Side-chain swaps in an antibody Fv against a Streptomyces CARDB domain

The target is a CARDB domain-containing protein from Streptomyces carminius, possibly just one domain of it: MWVSVEVTNQGGESASYEIEIRVTGPEGFNATVRATTNVLAPGEQASQAHTAMDMSGAPVPERAEVSIVSVTRAPS

The starting Fv is: VH: QVQLVQSGAEVKKPGSSVKVSCKASGYSIDDFLINWVRQAPGQGLEWIGQIFPPLDIINYNAKFQGRVTITVDKSTTTAYMELSSLRSEDTAVYFCAGLVADKRDRLDEYWGQGTTVTVSS VL: DIQMTQSPSSLSASVGDRVTITCKASQDIYYELAWYQQKPGKAPKFLIYYASKLAWGVPDRFSGSGSGTDFTLTISSLQPEDFATYFCQQYSSMPLTFGQGTKLEIK

The two are predicted to dock like this:
């Protein structure tokens, strides 16, 4: 299934971001999405489309729960 | 059956622009992430950029930022890549590739036949 | 940018041979690696995604493995139609990048 990720640098320094997202469904769908941005200036935004793929073969849910597992910020 | 058909070969002078089309059939344009990739003679593959039409998400390789524009005409199911300020090193075969995620948690990717762009004085 | 390094650059093999091609990423890309086959004058063909999942219609003599930085494409019994150049490609971070290719020649 498609997942969109939008990241805004709300800090005062340029930074890049790595975001790990968990996408889950009621019938055991469980996918990890890792999104990495280029360096973003303060206030700059990045948008990316990703595929969330369950490796166990669970059905693709009609509605999924999306949770942020981690955010890694690297100032530059 | 999904098919991507690209526009024909082009011969261009340095400093001009080229616009390559990529027409999709067999799927809604809202089902595709469309990547543009080029291959210079005897070279590997180089990613130019992408568009995800449902959310109008566009990303470019920084190497081409400022010279490339990627668009989609949803009414004709056609993607376009325009490269400006052409140089001899832009001589390559240009490909569109459409990535589709189906309901059975599978990915398929379909490639156009390629468009040869030759930049010479 | 993530650099993708393939080994070997070329190899020759006979029909029926088991062939292994490796791909190394300059940083951790998780499972976000694809493999492509390209024949002269043709577009690349999508073979494998998520390091190990076969694309639709790809024969099961092709397999992929690995995670993190080290990945392998295997052809278990080489066929005449498998003569091609093979590329790995990471899609973990932008820009998307390809390995330099491995040319497989059939003896």
């Amino acid at each position: 299934m498609w997942v969109s990720v939008e990241v805004t640098n709300q800090g005062g320094e340029s930074a890049s971001y790595e975001i790990e997202i968990r996408v889950t469904g009621p019938e055991g769908f469980n996918a990890t999405v890792r999104a990495t941005t280029n360096v973003l200036a303060p206030g700059e935004q990045a948008s990316q489309a990703h595929t969330a793929m369950d490796m166990s073969g669970a059905p693709v849910p009609e509605r999924a729960e999306v949770s942020i597992v981690s955010v890694t910020r690297a100032p530059s | 059956q999904v098919q991507l058909v690209q526009s024909g070969a082009e011969v261009k002078k340095p400093g001009s622009s080229v616009k390559v089309s990529c027409k999709a059939s067999g799927y809604s344009i809202d089902d595709f992430l469309i990547n543009w990739v080029r291959q210079a003679p005897g070279q590997g593959l180089e990613w130019i950029g992408q568009i995800f039409p449902p959310l109008d998400i566009i990303n470019y390789n920084a190497k081409f930022q400022g010279r490339v524009t990627i668009t989609v005409d949803k009414s004709t199911t056609t993607a376009y890549m325009e490269l400006s300020s052409l140089r001899s090193e832009d001589t390559a075969v240009y490909f569109c590739a459409g990535l589709v995620a189906d309901k059975r948690d599978r990915l398929d990717e379909y490639w156009g036949q390629g468009t040869t762009v030759t930049v010479s004085s | 940018d993530i650099q993708m390094t393939q080994s070997p650059s070329s190899l020759s093999a006979s029909v029926g041979d088991r062939v292994t091609i490796t791909c190394k990423a300059s940083q951790d890309i998780y499972y976000e690696l694809a493999w492509y086959q390209q024949k002269p004058g043709k577009a690349p063909k999508f073979l494998i995604y998520y390091a190990s999942k076969l694309a639709w219609g790809v024969p099961d003599r092709f397999s992929g493995s690995g995670s993190g930085t080290d990945f392998t494409l295997t052809i278990s019994s080489l066929q005449p139609e498998d003569f091609a150049t093979y590329f790995c490609q990471q899609y973990s971070s932008m820009p998307l990048t390809f390995g330099q290719g491995t040319k497989l020649e059939i003896k």

The site is mostly strand, including W2, S4, T32 to T36 and S47 to A52, with a loop contributing M53, D54, M55 and V60. The heavy chain surrounds W2 and lies along S47 to A49, the light chain covers T32, R34 and T36, and both reach M53. Binder residues carry H: or L:, target residues have no prefix, and numbering is sequential along each chain, with no antibody scheme applied.

Every structure and every gain, loss or tie here is a computational estimate, with nothing measured. Each variant is built on the incumbent, the best design so far, and compared with it.

L:S93D leaves predicted binding unchanged. This CDR-L3 serine rests against T36, and aspartate keeps that contact while adding a hydrogen bond. The bond may only repay the cost of taking water away from a carboxylate.

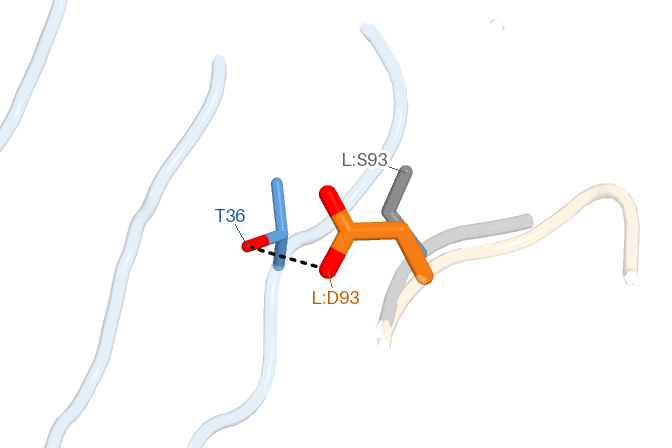
L:S93D beside target T36, with the old side chain gray, the new one orange and the target's residues blue. Only one of the repeated predictions is pictured each time, with dashes for its possible hydrogen bonds; the discussion ignores those that don't recur across predictions.

L:D28Y in CDR-L1 is level with the incumbent by the score. Aspartate forms a salt bridge with R34, while tyrosine finds no lasting contact. That suggests the bridge contributes little, as is common for ion pairs open to water.

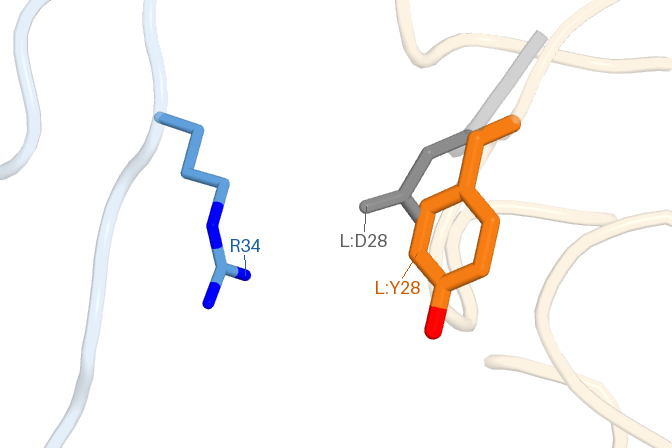
L:D28Y with target R34.

H:N59Q is predicted to impair binding. The CDR-H2 asparagine hydrogen-bonds to the S47 backbone, and glutamine does the same while also leaning on Q48. No lost contact explains the drop, though the longer amide may make the bond less comfortably.

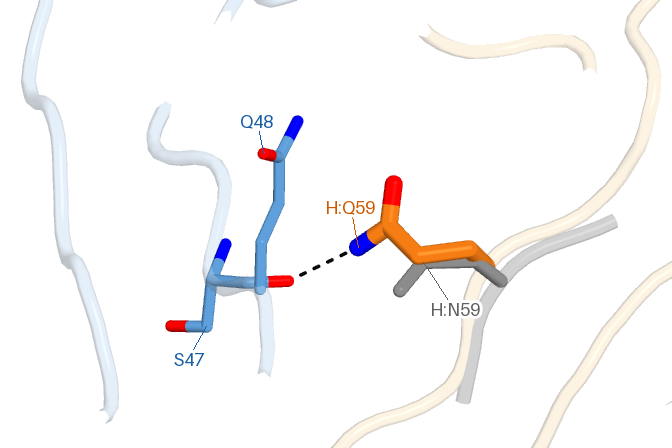
H:N59Q with target S47 and Q48.

With L:Y30F, predicted binding is improved, and this variant becomes the incumbent. Both rings lie against T32 and R34 from CDR-L1, so the contacts do not show why. Possibly the tyrosine hydroxyl is partly buried without a good partner, and phenylalanine gives the same packing without that cost.

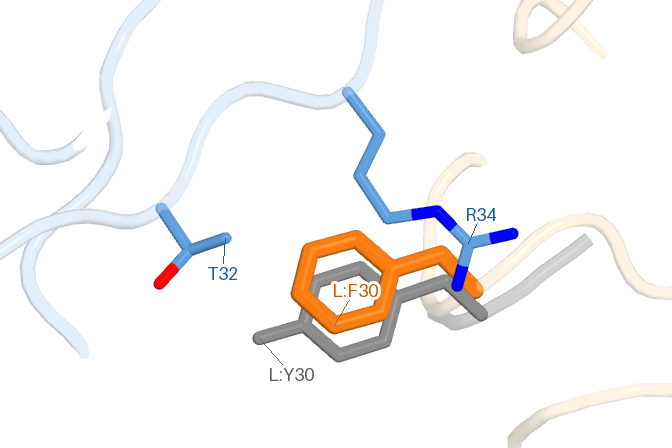
L:Y30F with target T32 and R34.

L:S92D makes no appreciable difference to predicted binding. The CDR-L3 serine only grazes R34 and T36, whereas aspartate forms a salt bridge with R34. Hydrogen bonds involving backbone also appear between H:D31 and W2 and between L:D28 and R34. Again, pairing a charge with R34 seems to be worth little.

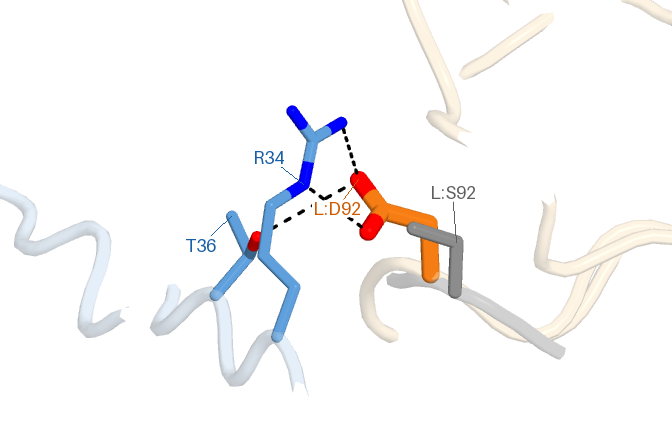
L:S92D with target R34 and T36.

H:I57Q is inferior by the score. Isoleucine in CDR-H2 sits against S47 and Q48. Glutamine stays against S47 and hydrogen-bonds to S4, S47 and the A49 backbone, but gives up the Q48 contact. Those bonds apparently cannot replace a branched, nonpolar side chain lying on the strand.

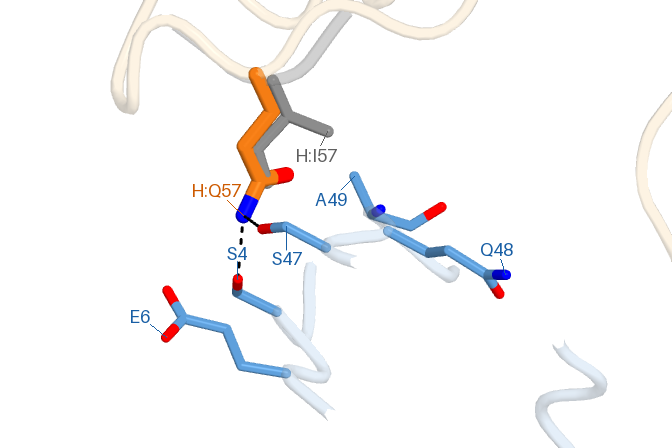
H:I57Q with target S4, E6, S47, Q48 and A49.

Predicted binding holds steady with L:M94N. In the incumbent, this CDR-L3 methionine just brushes N38 and Q48, and asparagine brushes only N38. Elsewhere, H:D105 loses its contact with M53. The side chain at L:94 looks peripheral.

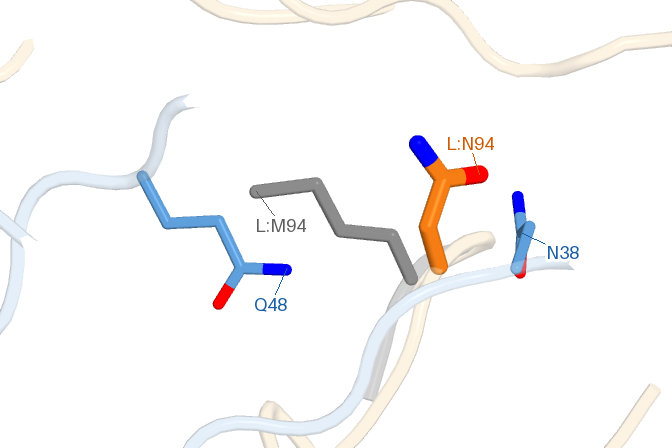
L:M94N with target N38 and Q48.

H:L99Q reduces predicted binding. Leucine and glutamine both meet W2 from CDR-H3, but an amide is probably a poorer neighbour for the broad indole ring. The loop's other contacts shift too, with H:L107 leaving T51 and H:D105 settling against D54.

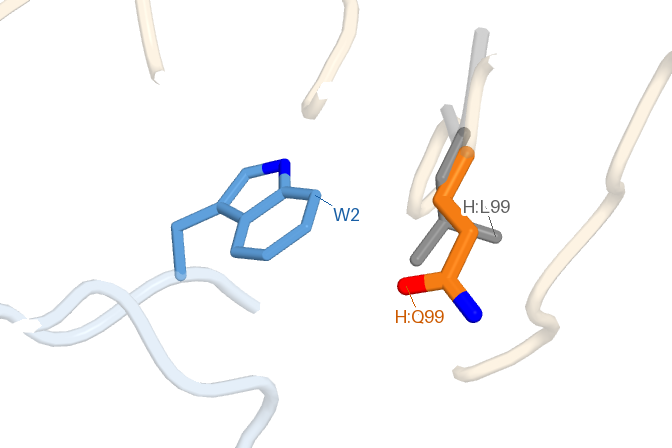
H:L99Q with target W2.

L:Y50R is predicted to impair binding severely. In the incumbent, the CDR-L2 tyrosine lies against M53 and M55. With arginine, the complex cannot be modelled reliably, so there are no new contacts to interpret. Methionines pair well with aromatic rings, and a flexible, charged side chain is plausibly a poor substitute.

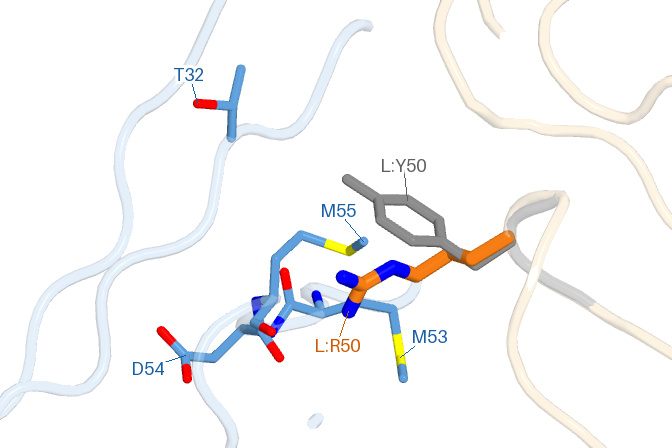
L:Y50R laid onto the earlier design's pose, with target T32, M53, D54 and M55.

For H:I57G, predicted binding is reduced. Glycine gives up the packing against S47 and Q48, leaving only a faint touch on S47. H:L55 gains contact with S4 and L:M94 with Q48, while H:D105 loses its hydrogen bond to the D54 backbone. Taken with the glutamine result, this suggests H:57 needs nonpolar bulk.

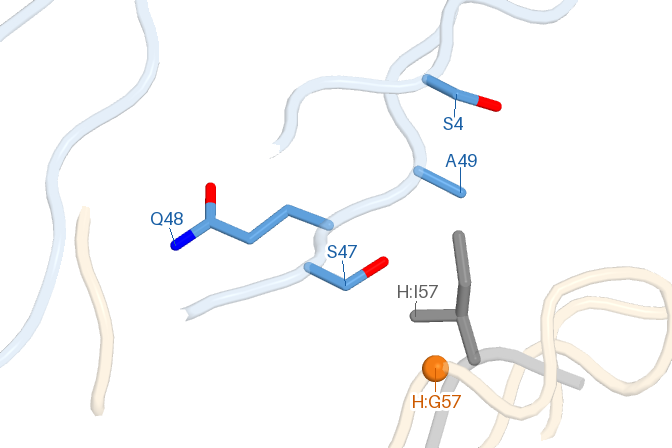
H:I57G with target S4, S47, Q48 and A49.

H:K103M comes out inferior by the score. Lysine and methionine alike hardly reach V60 from CDR-H3, so the contacts offer no explanation. The lysine's charge may matter at longer range or within this acidic loop.

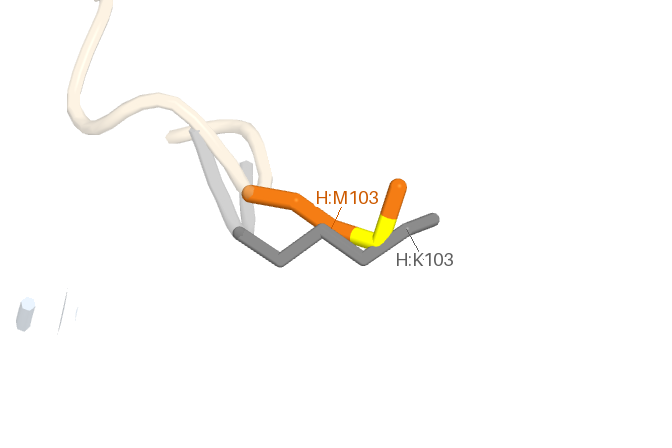
H:K103M, with no target residue close enough to be drawn.

H:N59L lowers predicted binding. Leucine cannot make the asparagine's hydrogen bond to the S47 backbone and only skims S47 and Q48. Since glutamine keeps the bond and also does worse, the position seems to need both the amide and its shorter reach.

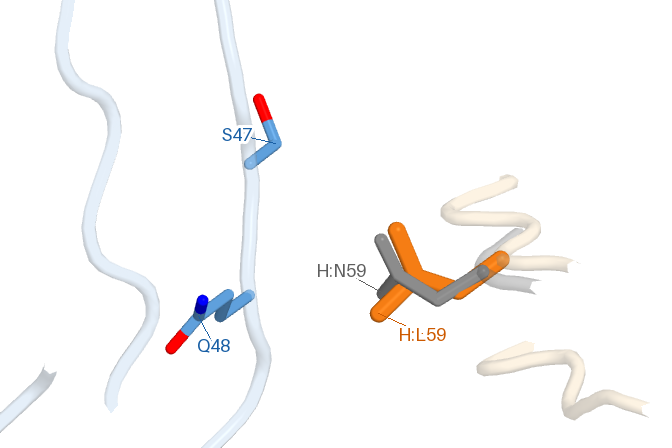
H:N59L with target S47 and Q48.

H:D105N is predicted to improve binding, and it joins L:Y30F in the incumbent. The CDR-H3 aspartate lies against M53 and V60 and hydrogen-bonds to the D54 backbone. Asparagine keeps the packing, though that bond is absent from this model. Meanwhile, L:Y31 meets M55, and L:Y50 regains the hydrogen bonds to the T51 side chain and backbone seen in the starting design. A neutral amide likely sits more easily than a carboxylate between nonpolar residues and near the acidic D54.

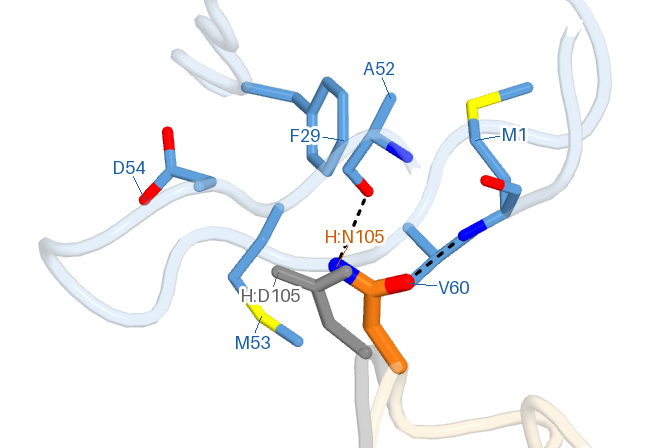
H:D105N with target M1, F29, A52, M53, D54 and V60.

With H:L55P, predicted binding falls. Neither residue does more than graze S4 from CDR-H2. H:I57 gains contact with A49, but the L:Y31 contact with M55 and the L:Y50 bonds to T51 disappear. A third consecutive proline may reshape the loop and shift how the Fv sits.

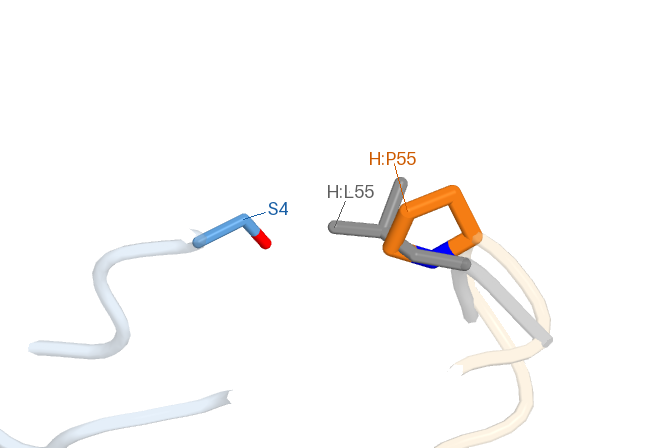
H:L55P with target S4.

H:L33V is predicted to impair binding. This CDR-H1 position touches W2 with either side chain. Valine is a carbon shorter and branches nearer the backbone, so it presumably fits the ring less snugly.

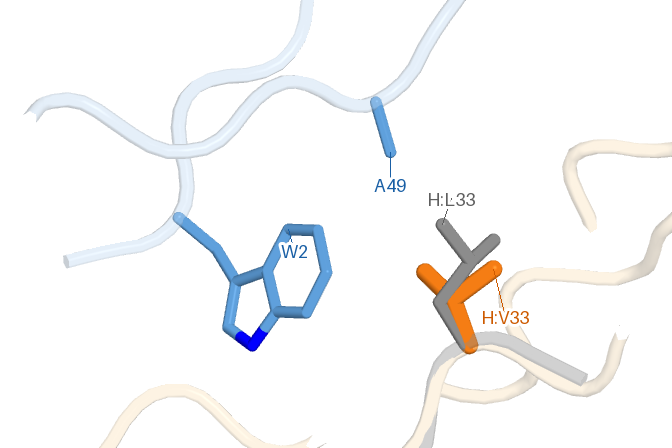
H:L33V with target W2 and A49.

L:E32Y is superior by the score and is carried forward. Despite its complementary charge, the CDR-L1 glutamate scarcely meets R34. Tyrosine lies against the arginine and hydrogen-bonds to its backbone, and a bond appears between the L:M94 backbone and N38. An aromatic ring can cover arginine's long chain or flat guanidinium group, which seems more useful here than another acid.

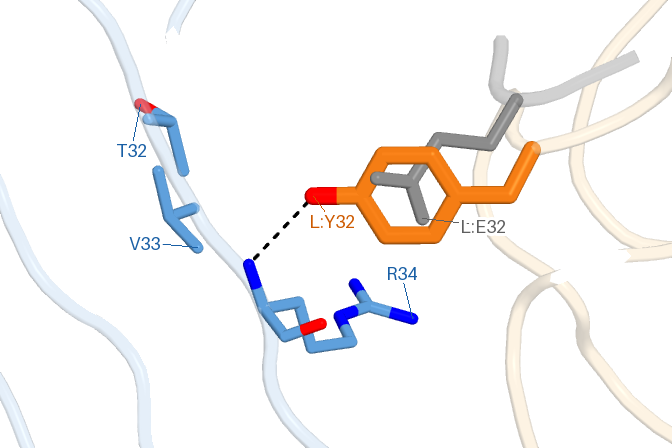
L:E32Y with target T32, V33 and R34.

L:Y31F has a neutral effect on predicted binding, so the incumbent stays. The CDR-L1 tyrosine touches M55, while phenylalanine holds no consistent contact. That touch appears dispensable, and removing a hydroxyl does not help here as it does at L:30.

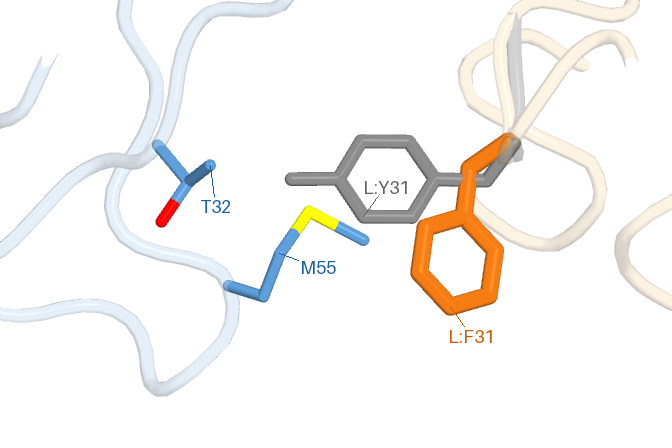
L:Y31F with target T32 and M55.

The best design overall is L:Y30F + H:D105N + L:E32Y, with predicted binding far better than the start's: VH: QVQLVQSGAEVKKPGSSVKVSCKASGYSIDDFLINWVRQAPGQGLEWIGQIFPPLDIINYNAKFQGRVTITVDKSTTTAYMELSSLRSEDTAVYFCAGLVADKRNRLDEYWGQGTTVTVSS VL: DIQMTQSPSSLSASVGDRVTITCKASQDIFYYLAWYQQKPGKAPKFLIYYASKLAWGVPDRFSGSGSGTDFTLTISSLQPEDFATYFCQQYSSMPLTFGQGTKLEIK

Its interface is modelled with confidence. In this model, H:N105 does hydrogen-bond to the D54 backbone, and L:K53 lies against M55 and bonds to its backbone.

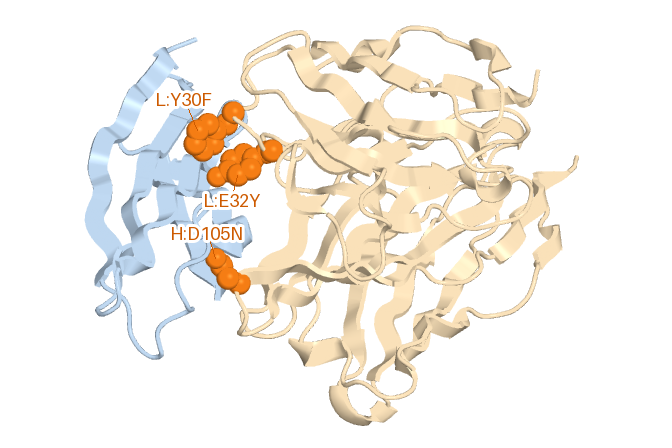
The whole final complex, with the target pale blue, the binder pale orange and the side chains that differ from the start as orange spheres.

For this target, the predictions favor close nonpolar packing around W2, with leucine at H:33 and H:99 alongside the untested H:F52 and H:A101. Along S47 and Q48, they favor isoleucine at H:57 and a short amide at H:59 that reaches the backbone. The M53, M55 and V60 patch suits tyrosine at L:50 and neutral asparagine at H:105. Around R34, they favor aromatic rings: phenylalanine at L:30 and tyrosine at L:32.

The predictions argue most strongly against arginine at L:50. They also disfavor shrinking H:33 or H:57, glutamine at H:57 or H:99, glutamine or leucine at H:59, proline at H:55 and methionine at H:103. L:28, L:31 and L:92 to L:94 tolerate the swaps tried, but an extra hydrogen bond or salt bridge among them brings no predicted gain.